Q: The target is a PPC domain-containing protein from the Parcubacteria group, possibly a single domain of it, and the binder is a 93-residue minibinder.

Target: MRVIHQSNNTHVLAWDRGEEVLLGFREYLARQNIRAGHLTGLGAAESLEIAFYNLATKEYERRKTNYDVEILSLVGNVALMEGAPVIHMHGTFGKRDFLAFGGHIFSIVAAGACEIHLTELDGIMQREYDESTGLNLLCGMR

Starting design: QNSDAENDIEDIEELIKKVVKMVQKNVKHGVDTDAILSAIKKALAKAKKLVAKVSSSSSSSSKKKKQRQQLEADISFLKSLIFYVLSQKQHQQ

This is the structural model for those sequences.
């Protein structure tokens, strides 16, 4: 992972072919003490793990891919959960035949490149477990 | 001594590198999440113990401040990895 740009509240990060994106991103967030942020991204992936969350079962329905895709969009946020950085990210991906798919992201292995633009927010965002959904939700201001 | 703290920090950083490799392999091949969680918890316990020792020192040098910041970032990263691995364990059930 390379830091392409960093000033004030802006971070631009890039992953090279074969690198897993979320692992390096978690380390960067921890090292930079980033406690709140919004992200967008794009690039290409050679493998993914994505999911659909079934609210009735409170389980993720997971899919792994091991073929090249375009990363059409990444959208997400970063927050703290019990004092540690967590990433919530969804993506849309383009196949070789131009069909699109997407979901909740567990992992991305970059193909050509993966680029994330992170805007750091002032203060802290927190996540806490919500029993009714089974998800770790963003907390309101107190 | 400063050299003892530096050696202990290097040991923690090597444990973190091993954990990162385990997680990377896990992404590609599926997982013994219990082994990874055990390794993360071991590294986390060592880092927490060392940050307590460094913080209890009467010396307030810039070196001690950097060492504490390094260890606090290591702890934050290891905690973030626990949440990631637990998420994968829930999906394997």
């Amino acid at each position: 992972m390379r830091v392409i740009h960093q000033s004030n509240n802006t971070h631009v990060l890039a992953w090279d072919r074969g690198e897993e994106v979320l692992l390096g991103f978690r380390e960067y967030l921890a090292r930079q003490n980033i406690r709140a942020g919004h992200l967008t991204g794009l690039g290409a992936a050679e493998s993914l793990e994505i999911a659909f969350y079934n609210l009735a079962t409170k389980e993720y329905e997971r899919r792994k891919t091991n073929y090249d895709v375009e990363i059409l969009s990444l959208v997400g946020n970063v927050a703290l959960m019990e004092g540690a950085p967590v990433i919530h990210m969804h993506g849309t991906f383009g196949k070789r035949d131009f069909l699109a798919f997407g979901g909740h992201i567990f992992s991305i292995v970059a193909a050509g490149a993966c680029e994330i633009h992170l805007t750091e927010l002032d203060g802290i965002m927190q996540r806490e477990y919500d029993e009714s959904t089974g998800l770790n939700l963003l907390c309101g201001m107190r | 001594q400063n050299s003892d703290a530096e050696n202990d920090i290097e040991d923690i950083e090597e444990l973190i590198k091993k954990v990162v490799k385990m997680v990377q392999k896990n992404v590609k091949h599926g997982v013994d999440t219990d082994a990874i969680l055990s390794a993360i918890k071991k590294a986390l316990a060592k880092a927490k113990k060392l940050v307590a020792k460094v913080s209890s020192s009467s010396s307030s040098s810039s070196k001690k401040k950097k060492q504490r910041q390094q260890l606090e970032a290591d702890i934050s990263f290891l905690k973030s990895l626990i949440f990631y691995v637990l998420s994968q364990k829930q999906h394997q059930q």

How does the binder sit?

A: Every structure and binding outcome here comes from computation rather than experiment. The binder's first and third helices lie against a target helix and nearby strands. On the first, binder V20, V23 and Q24 meet target L23. On the third, binder F77 rests against target L23, R26 and E27, S80 against P85, F83 against M81, E82, A84 and V86, and Y84 against R26. Binder E13 and D74 form salt bridges with target R31.

Q: Call the best design so far the baseline, with each candidate built on it and compared with it. Binder Q88, on the third helix, grazes target E49 and R62. Hypothetically, would Q88L make binding worse or better?

A: Better, by prediction, so Q88L enters the baseline. L88 makes a backbone hydrogen bond with target R62, while binder S80 gains hydrogen bonds to target R26 and binder Y84 to the backbone of target F106. Leucine favors helices and may help this one settle.

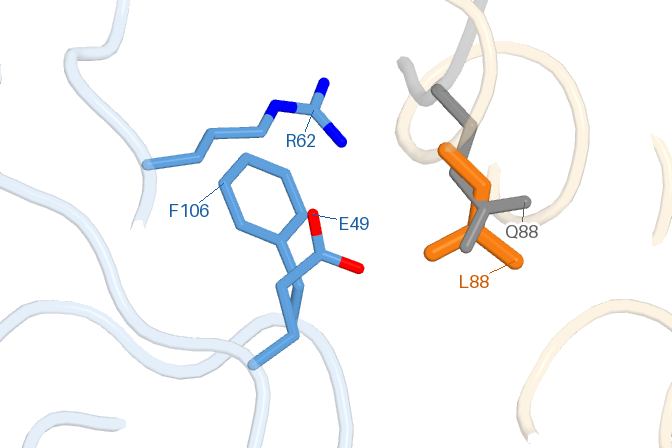
Q88L beside target E49, R62 and F106, with the old side chain gray, the new one orange and target residues blue. The close-ups each come from a single predicted structure, whose polar contacts are dashed; the description keeps to bonds found in a majority of the models.

Q: On that helix, binder D74 pairs with target R31 and L81 brushes target L23. Is the D74H/L81K candidate going to bind worse?

A: Yes, far worse in the prediction, which finds no reliable placement for it. Losing the charge pair or putting lysine in a hydrophobic spot could be responsible.

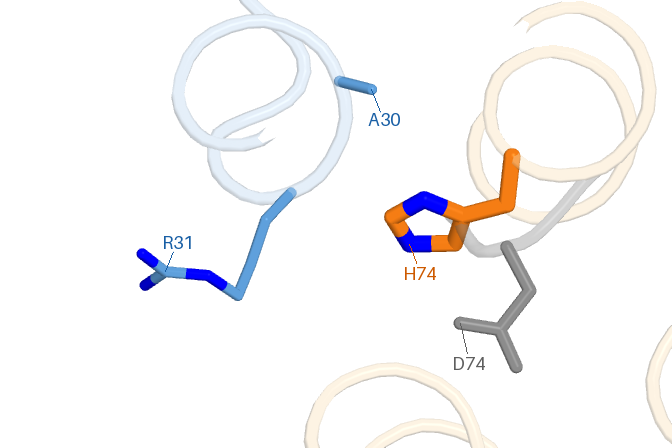
D74H with target A30 and R31.

Q: On the first helix, binder Q24 touches target L23, while K28 hydrogen-bonds to the backbone of target G18 and leans on V109. Does Q24K/K28I make a better binder?

A: No, a worse one is predicted. K24 still meets target L23, but I28 loses hold of the target, and binder S80 loses its bonds to target R26. Isoleucine probably lacks the reach and polar tip that serve lysine here.

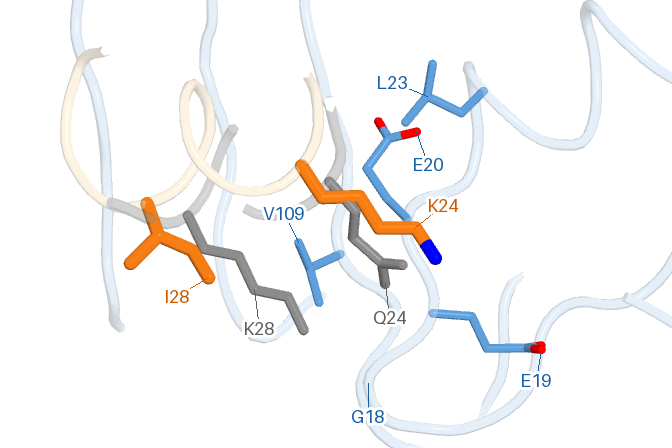
Q24K/K28I with target G18, L23 and V109.

Q: Binder V23 touches target L23, and S80 hydrogen-bonds to target R26 and the backbone of P85. Does V23M/S80Y compromise binding relative to the baseline?

A: Yes, severely, according to the model, which cannot place it with confidence. Serine fits closely between those target residues, so tyrosine may be too large, though the methionine could contribute.

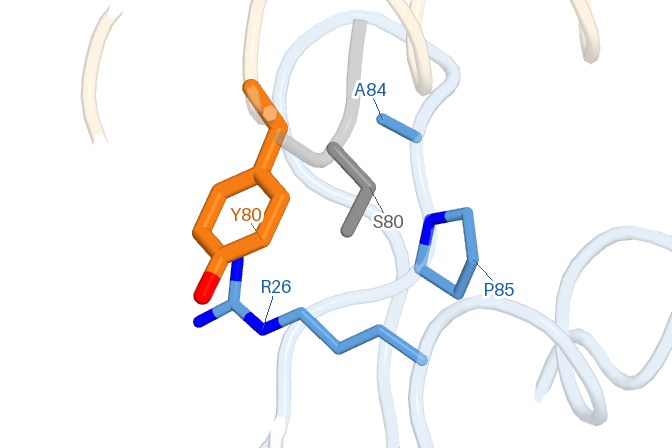
S80Y with target R26, A84 and P85.

Q: Binder Q24 lies against target L23, and S76, on the third helix, skims target A30, G83, A84 and P85. Should I worry that Q24E/S76A might wreck binding?

A: No, it is predicted to enhance it, and both substitutions are kept. E24 only grazes target E20 and L23, A76 keeps the same light contacts, and binder F77 leaves target L23. The contacts don't explain the gain, although alanine may steady the helix.

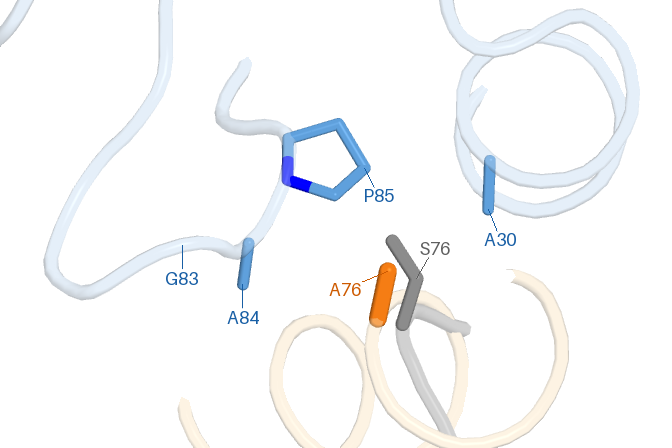
S76A with target A30, G83, A84 and P85.

Q: Binder V23 meets target L23, and F77 covers target R26 and E27. Does V23F/F77N bind more tightly than the baseline?

A: No, much less tightly, as modelled. F23 still meets target L23 and N77 hydrogen-bonds to target R26 and E27, but binder V27 loses target E20 and K28 its bond to target G18. The new polar contacts may not repay the lost aromatic surface, or the bulkier F23 may shift the first helix.

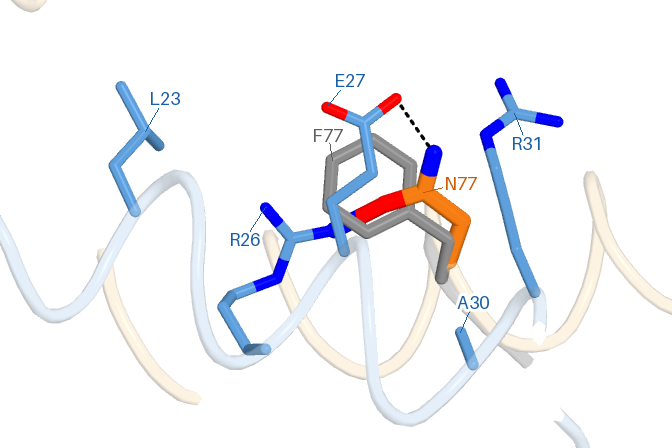
F77N with target L23, R26 and E27.

Q: Binder I16, on the first helix, brushes target R31. Binder Y84 sits against target L22, L23 and R26 and hydrogen-bonds to E20 and the F106 backbone. Would I16W/Y84M be worse or better?

A: Far worse, by prediction. W16 gains contact with target E27 and R31, but M84 retains only target R26. Methionine has neither the ring nor the hydroxyl that let tyrosine span this site, which likely matters.

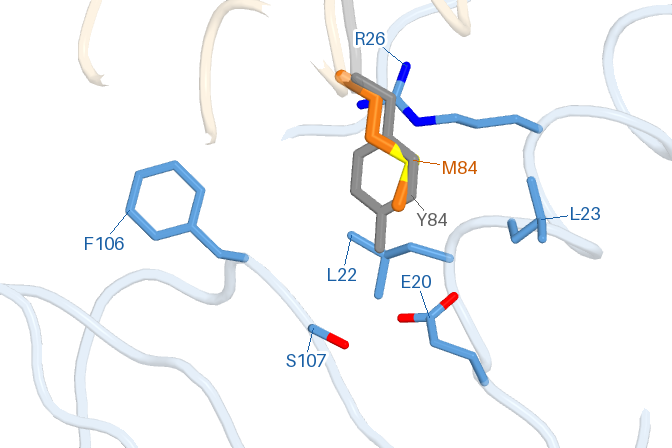
Y84M with target E20, L22, L23, R26 and F106.

Q: Binder D74 pairs with target R31, and F83 lies over target M81, E82 and A84. Is D74F/F83Y going to bind worse?

A: Yes, worse is the prediction. Y83 keeps target M81 and A84 and hydrogen-bonds to E82, but F74 finds no lasting partner. Binder E13 also loses its salt bridge and S80 its bonds to target R26. With both charge pairs to target R31 gone, the loss may lie mainly on that side.

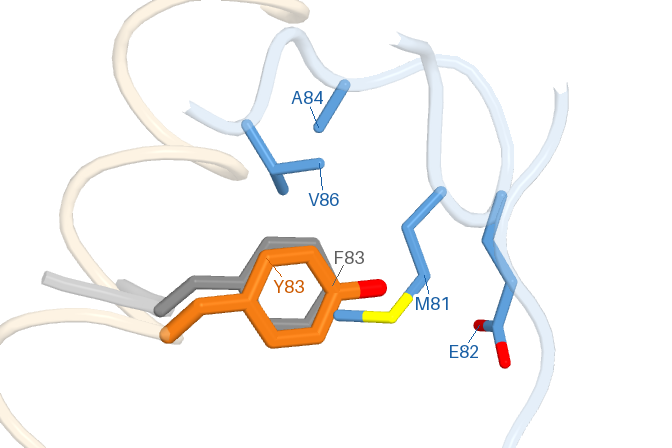
F83Y with target M81, E82, A84 and V86.

Q: Binder S38, on the second helix, makes no consistent contact with the target. Does S38K make a better binder?

A: No, it is predicted to be about the same, and the baseline stays. K38 doesn't engage the target either, which presumably explains the indifference.

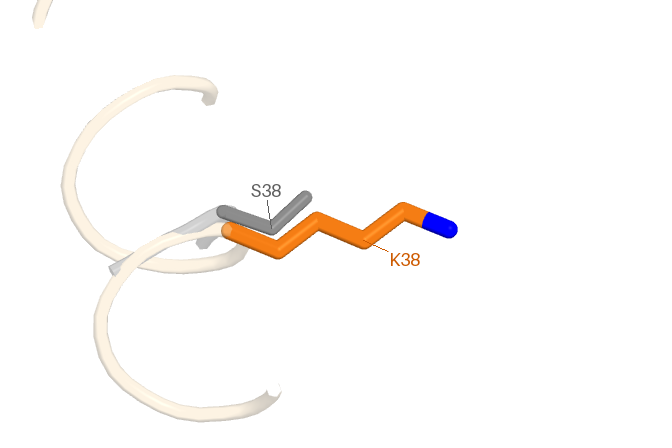
S38K, with no target residue near enough to draw.

Q: Binder Y84 spans target E20, L22, L23, R26 and F106. One turn along, S87 touches target F106 and makes a backbone hydrogen bond with R62. Does Y84R/S87D compromise binding?

A: Yes, in the prediction it does. D87 forms a salt bridge with target R62, but R84 holds only target F106. Giving up tyrosine's contacts, and bringing a positive charge near target R26, plausibly outweighs the new pair.

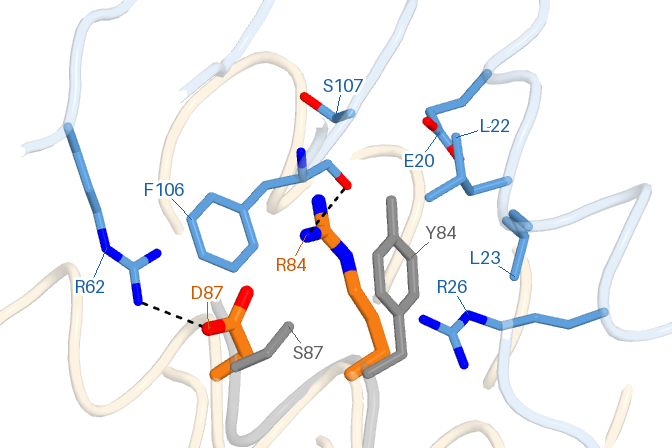
Y84R/S87D with target E20, L23, R26, R62 and F106.

Q: Binder E24 grazes target E20 and L23, and L88 grazes target E49, R62 and F106. Should I worry about E24R/L88F?

A: No, predicted binding is about unchanged, and neither substitution is kept. R24 settles against target L23 and F88 against target E49 and S107, while binder V20, V27 and K28 lose contacts. Gains and losses may cancel.

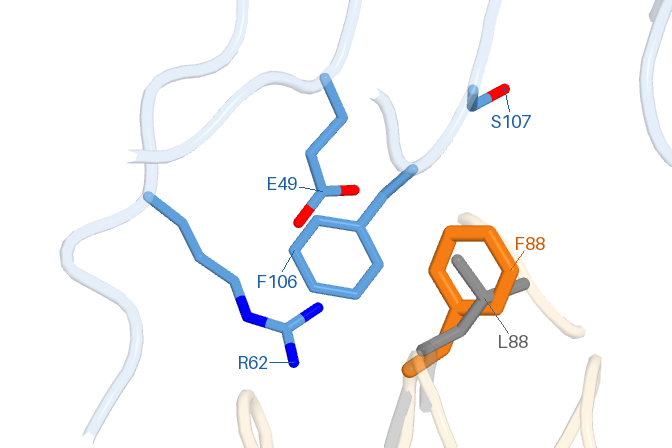
L88F with target E49, R62, F106 and S107.

Q: Binder V20 touches target L23, D74 pairs with target R31, and S87 meets target R62 and F106. Does V20S/D74V/S87D bind more tightly than the baseline?

A: Yes, more tightly by prediction, and all three carry forward. S20 and D87 keep their predecessors' contacts, while V74 merely brushes target R31. Binder E24 gains a hydrogen bond to the backbone of target E20, and binder H91 reaches target Y60. No single substitution can take the credit, but the salt bridge at binder position 74 appears dispensable.

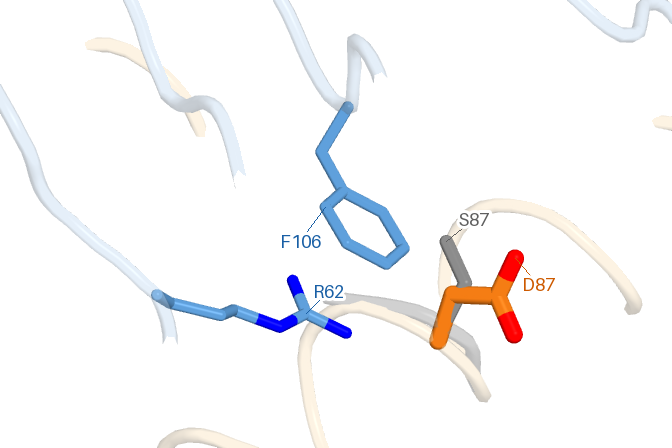
S87D with target R62 and F106.

Q: Binder S80 bonds to target R26 and P85, and D87 meets target R62 and F106. Would S80I/D87Y make binding worse or better?

A: Far worse, as computed, with no trustworthy bound arrangement. Isoleucine adds branched bulk and removes serine's hydroxyl, which may spoil a tight polar site, though the tyrosine cannot be cleared.

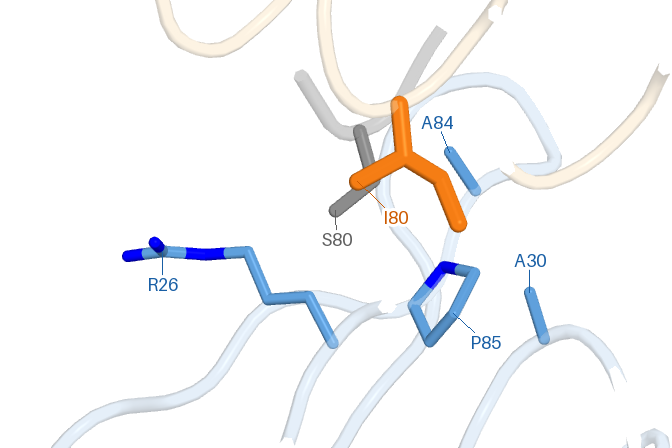
S80I with target R26, A30, A84 and P85.

Q: Binder F83 covers target M81, E82 and A84. In the tail, H91 touches target Y60 and hydrogen-bonds to R62. Is F83H/H91D going to bind worse?

A: No, about equally in the model, so the baseline stands. H83 keeps only target M81, and D91 disengages. That suggests the tail contributes little and a smaller ring can serve at binder position 83.

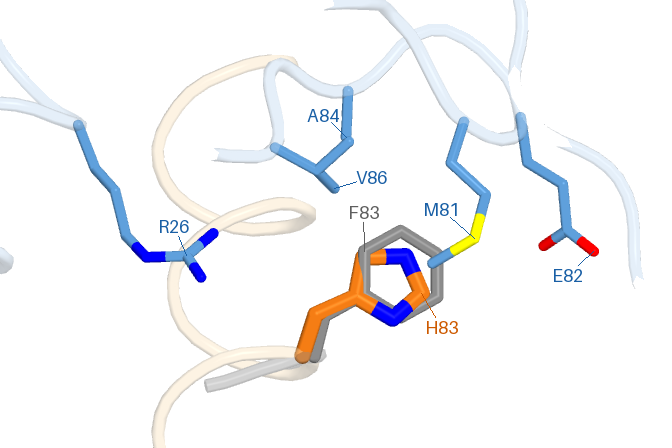
F83H with target M81, E82, A84 and V86.

Q: Binder Q1, at the chain's start, has no regular target partner, V74 brushes target R31, and Y84 contacts target E20, L22, R26 and F106. Does Q1N/V74D/Y84Q make a better binder?

A: No, a worse one is expected. N1 stays unengaged and D74 restores the salt bridge, but Q84 reaches only target R26, with a hydrogen bond. Losing tyrosine's broad coverage is again the likeliest cause.

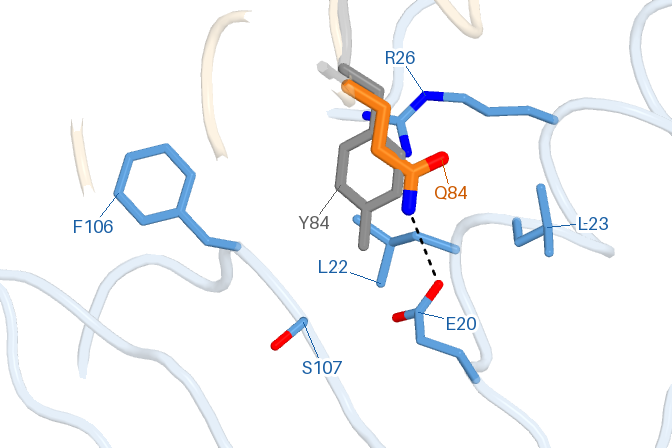
Y84Q with target E20, L22, R26 and F106.

Q: Neither binder V31, in the loop after the first helix, nor A43, on the second, holds on to the target. Does V31G/A43I compromise binding?

A: No, it's a predicted improvement, and both join the baseline. Neither new residue engages the target, and binder V23 and H91 even lose contacts, so the interface offers no explanation. Glycine might ease the turn, or isoleucine might firm up the binder's fold.

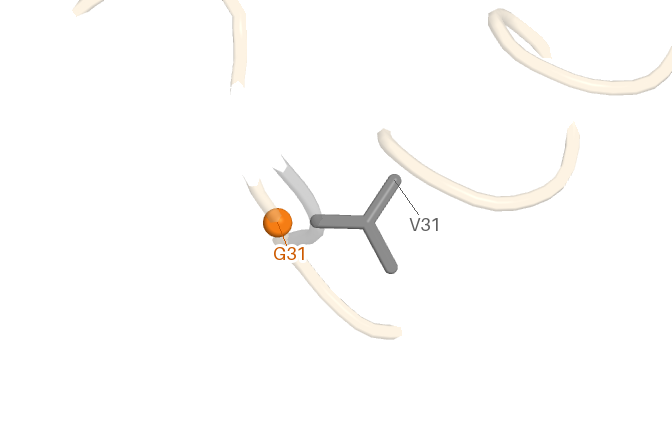
V31G, with no target residue close enough to show.

Q: Binder A76 skims target A30, G83, A84 and P85. Binder Y84 contacts target E20, L22, L23 and R26, and D87 meets target R62 and F106. Should I worry about A76F/Y84Q/D87R?

A: Yes, binding is predicted to worsen greatly. F76 presses against alanine's neighbors plus target L80, R87 keeps the old contacts, and Q84 again holds only target R26. Beyond the lost tyrosine, the new ring may crowd the interface, and arginine may be unwelcome beside target R62.

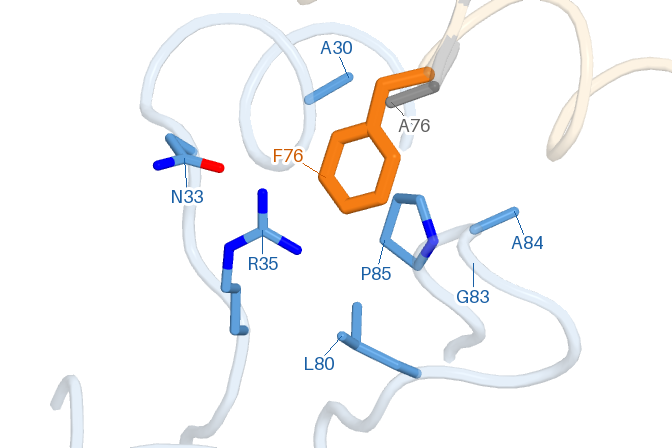
A76F with target A30, L80, G83, A84 and P85.

Q: Binder S80 bonds to target R26 and P85, and the terminal Q93 grazes target E59. Does S80R/Q93H bind more tightly than the baseline?

A: No, far less tightly by prediction, and no dependable pose emerges. Since the terminus hardly participates, the likelier cause is a long, positive arginine forced in beside target R26.

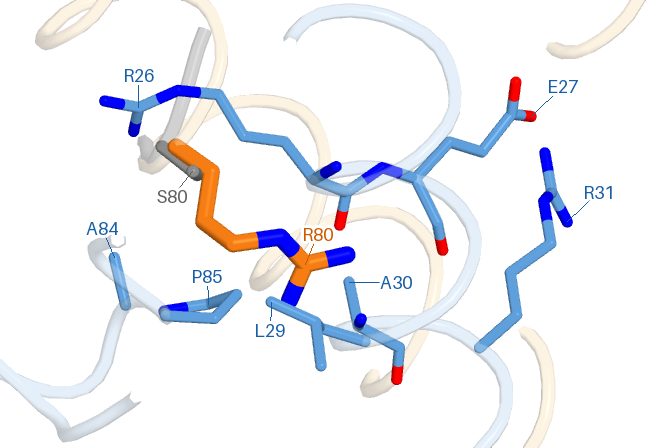
S80R laid onto the baseline's pose, with target R26, E27, A30 and P85.

Q: Which design comes out best overall?

A: The one carrying V20S/Q24E/V31G/A43I/D74V/S76A/S87D/Q88L. It is predicted to bind far better than the start, with a confidently modelled interface.

Final design: QNSDAENDIEDIEELIKKVSKMVEKNVKHGGDTDAILSAIKKILAKAKKLVAKVSSSSSSSSKKKKQRQQLEAVIAFLKSLIFYVLDLKQHQQ

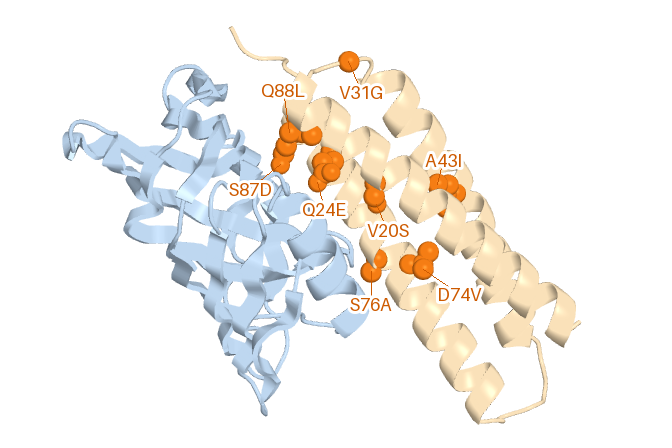
The whole final complex, with the target pale blue, the binder pale orange and side chains that differ from the start as orange spheres.

Q: What does this target want from a binder?

A: The predictions favor a third helix anchored around target R26. That means a small hydrogen-bonding serine at binder position 80, reaching target R26 and P85, a tyrosine at 84 spanning target E20, L22, L23 and R26, and a phenylalanine at 77 over target R26 and E27. Every candidate replacing one of these fares worse in the models, although each also carries other substitutions.

Around that core, they favor a ring at binder position 83 against target M81, a small residue at 76, aspartate or serine at 87 near target R62 and F106, and leucine at 88, the only gain traced to a lone substitution. On the first helix, they favor keeping binder K28 for target G18 and V109, and E13 for target R31. Binder position 74 needs no charge, and position 38 and the tail look tolerant.

Above all, the predictions argue against bulk at binder position 80, and against trading the aromatic rings at 77 and 84 for an extra hydrogen bond or salt bridge.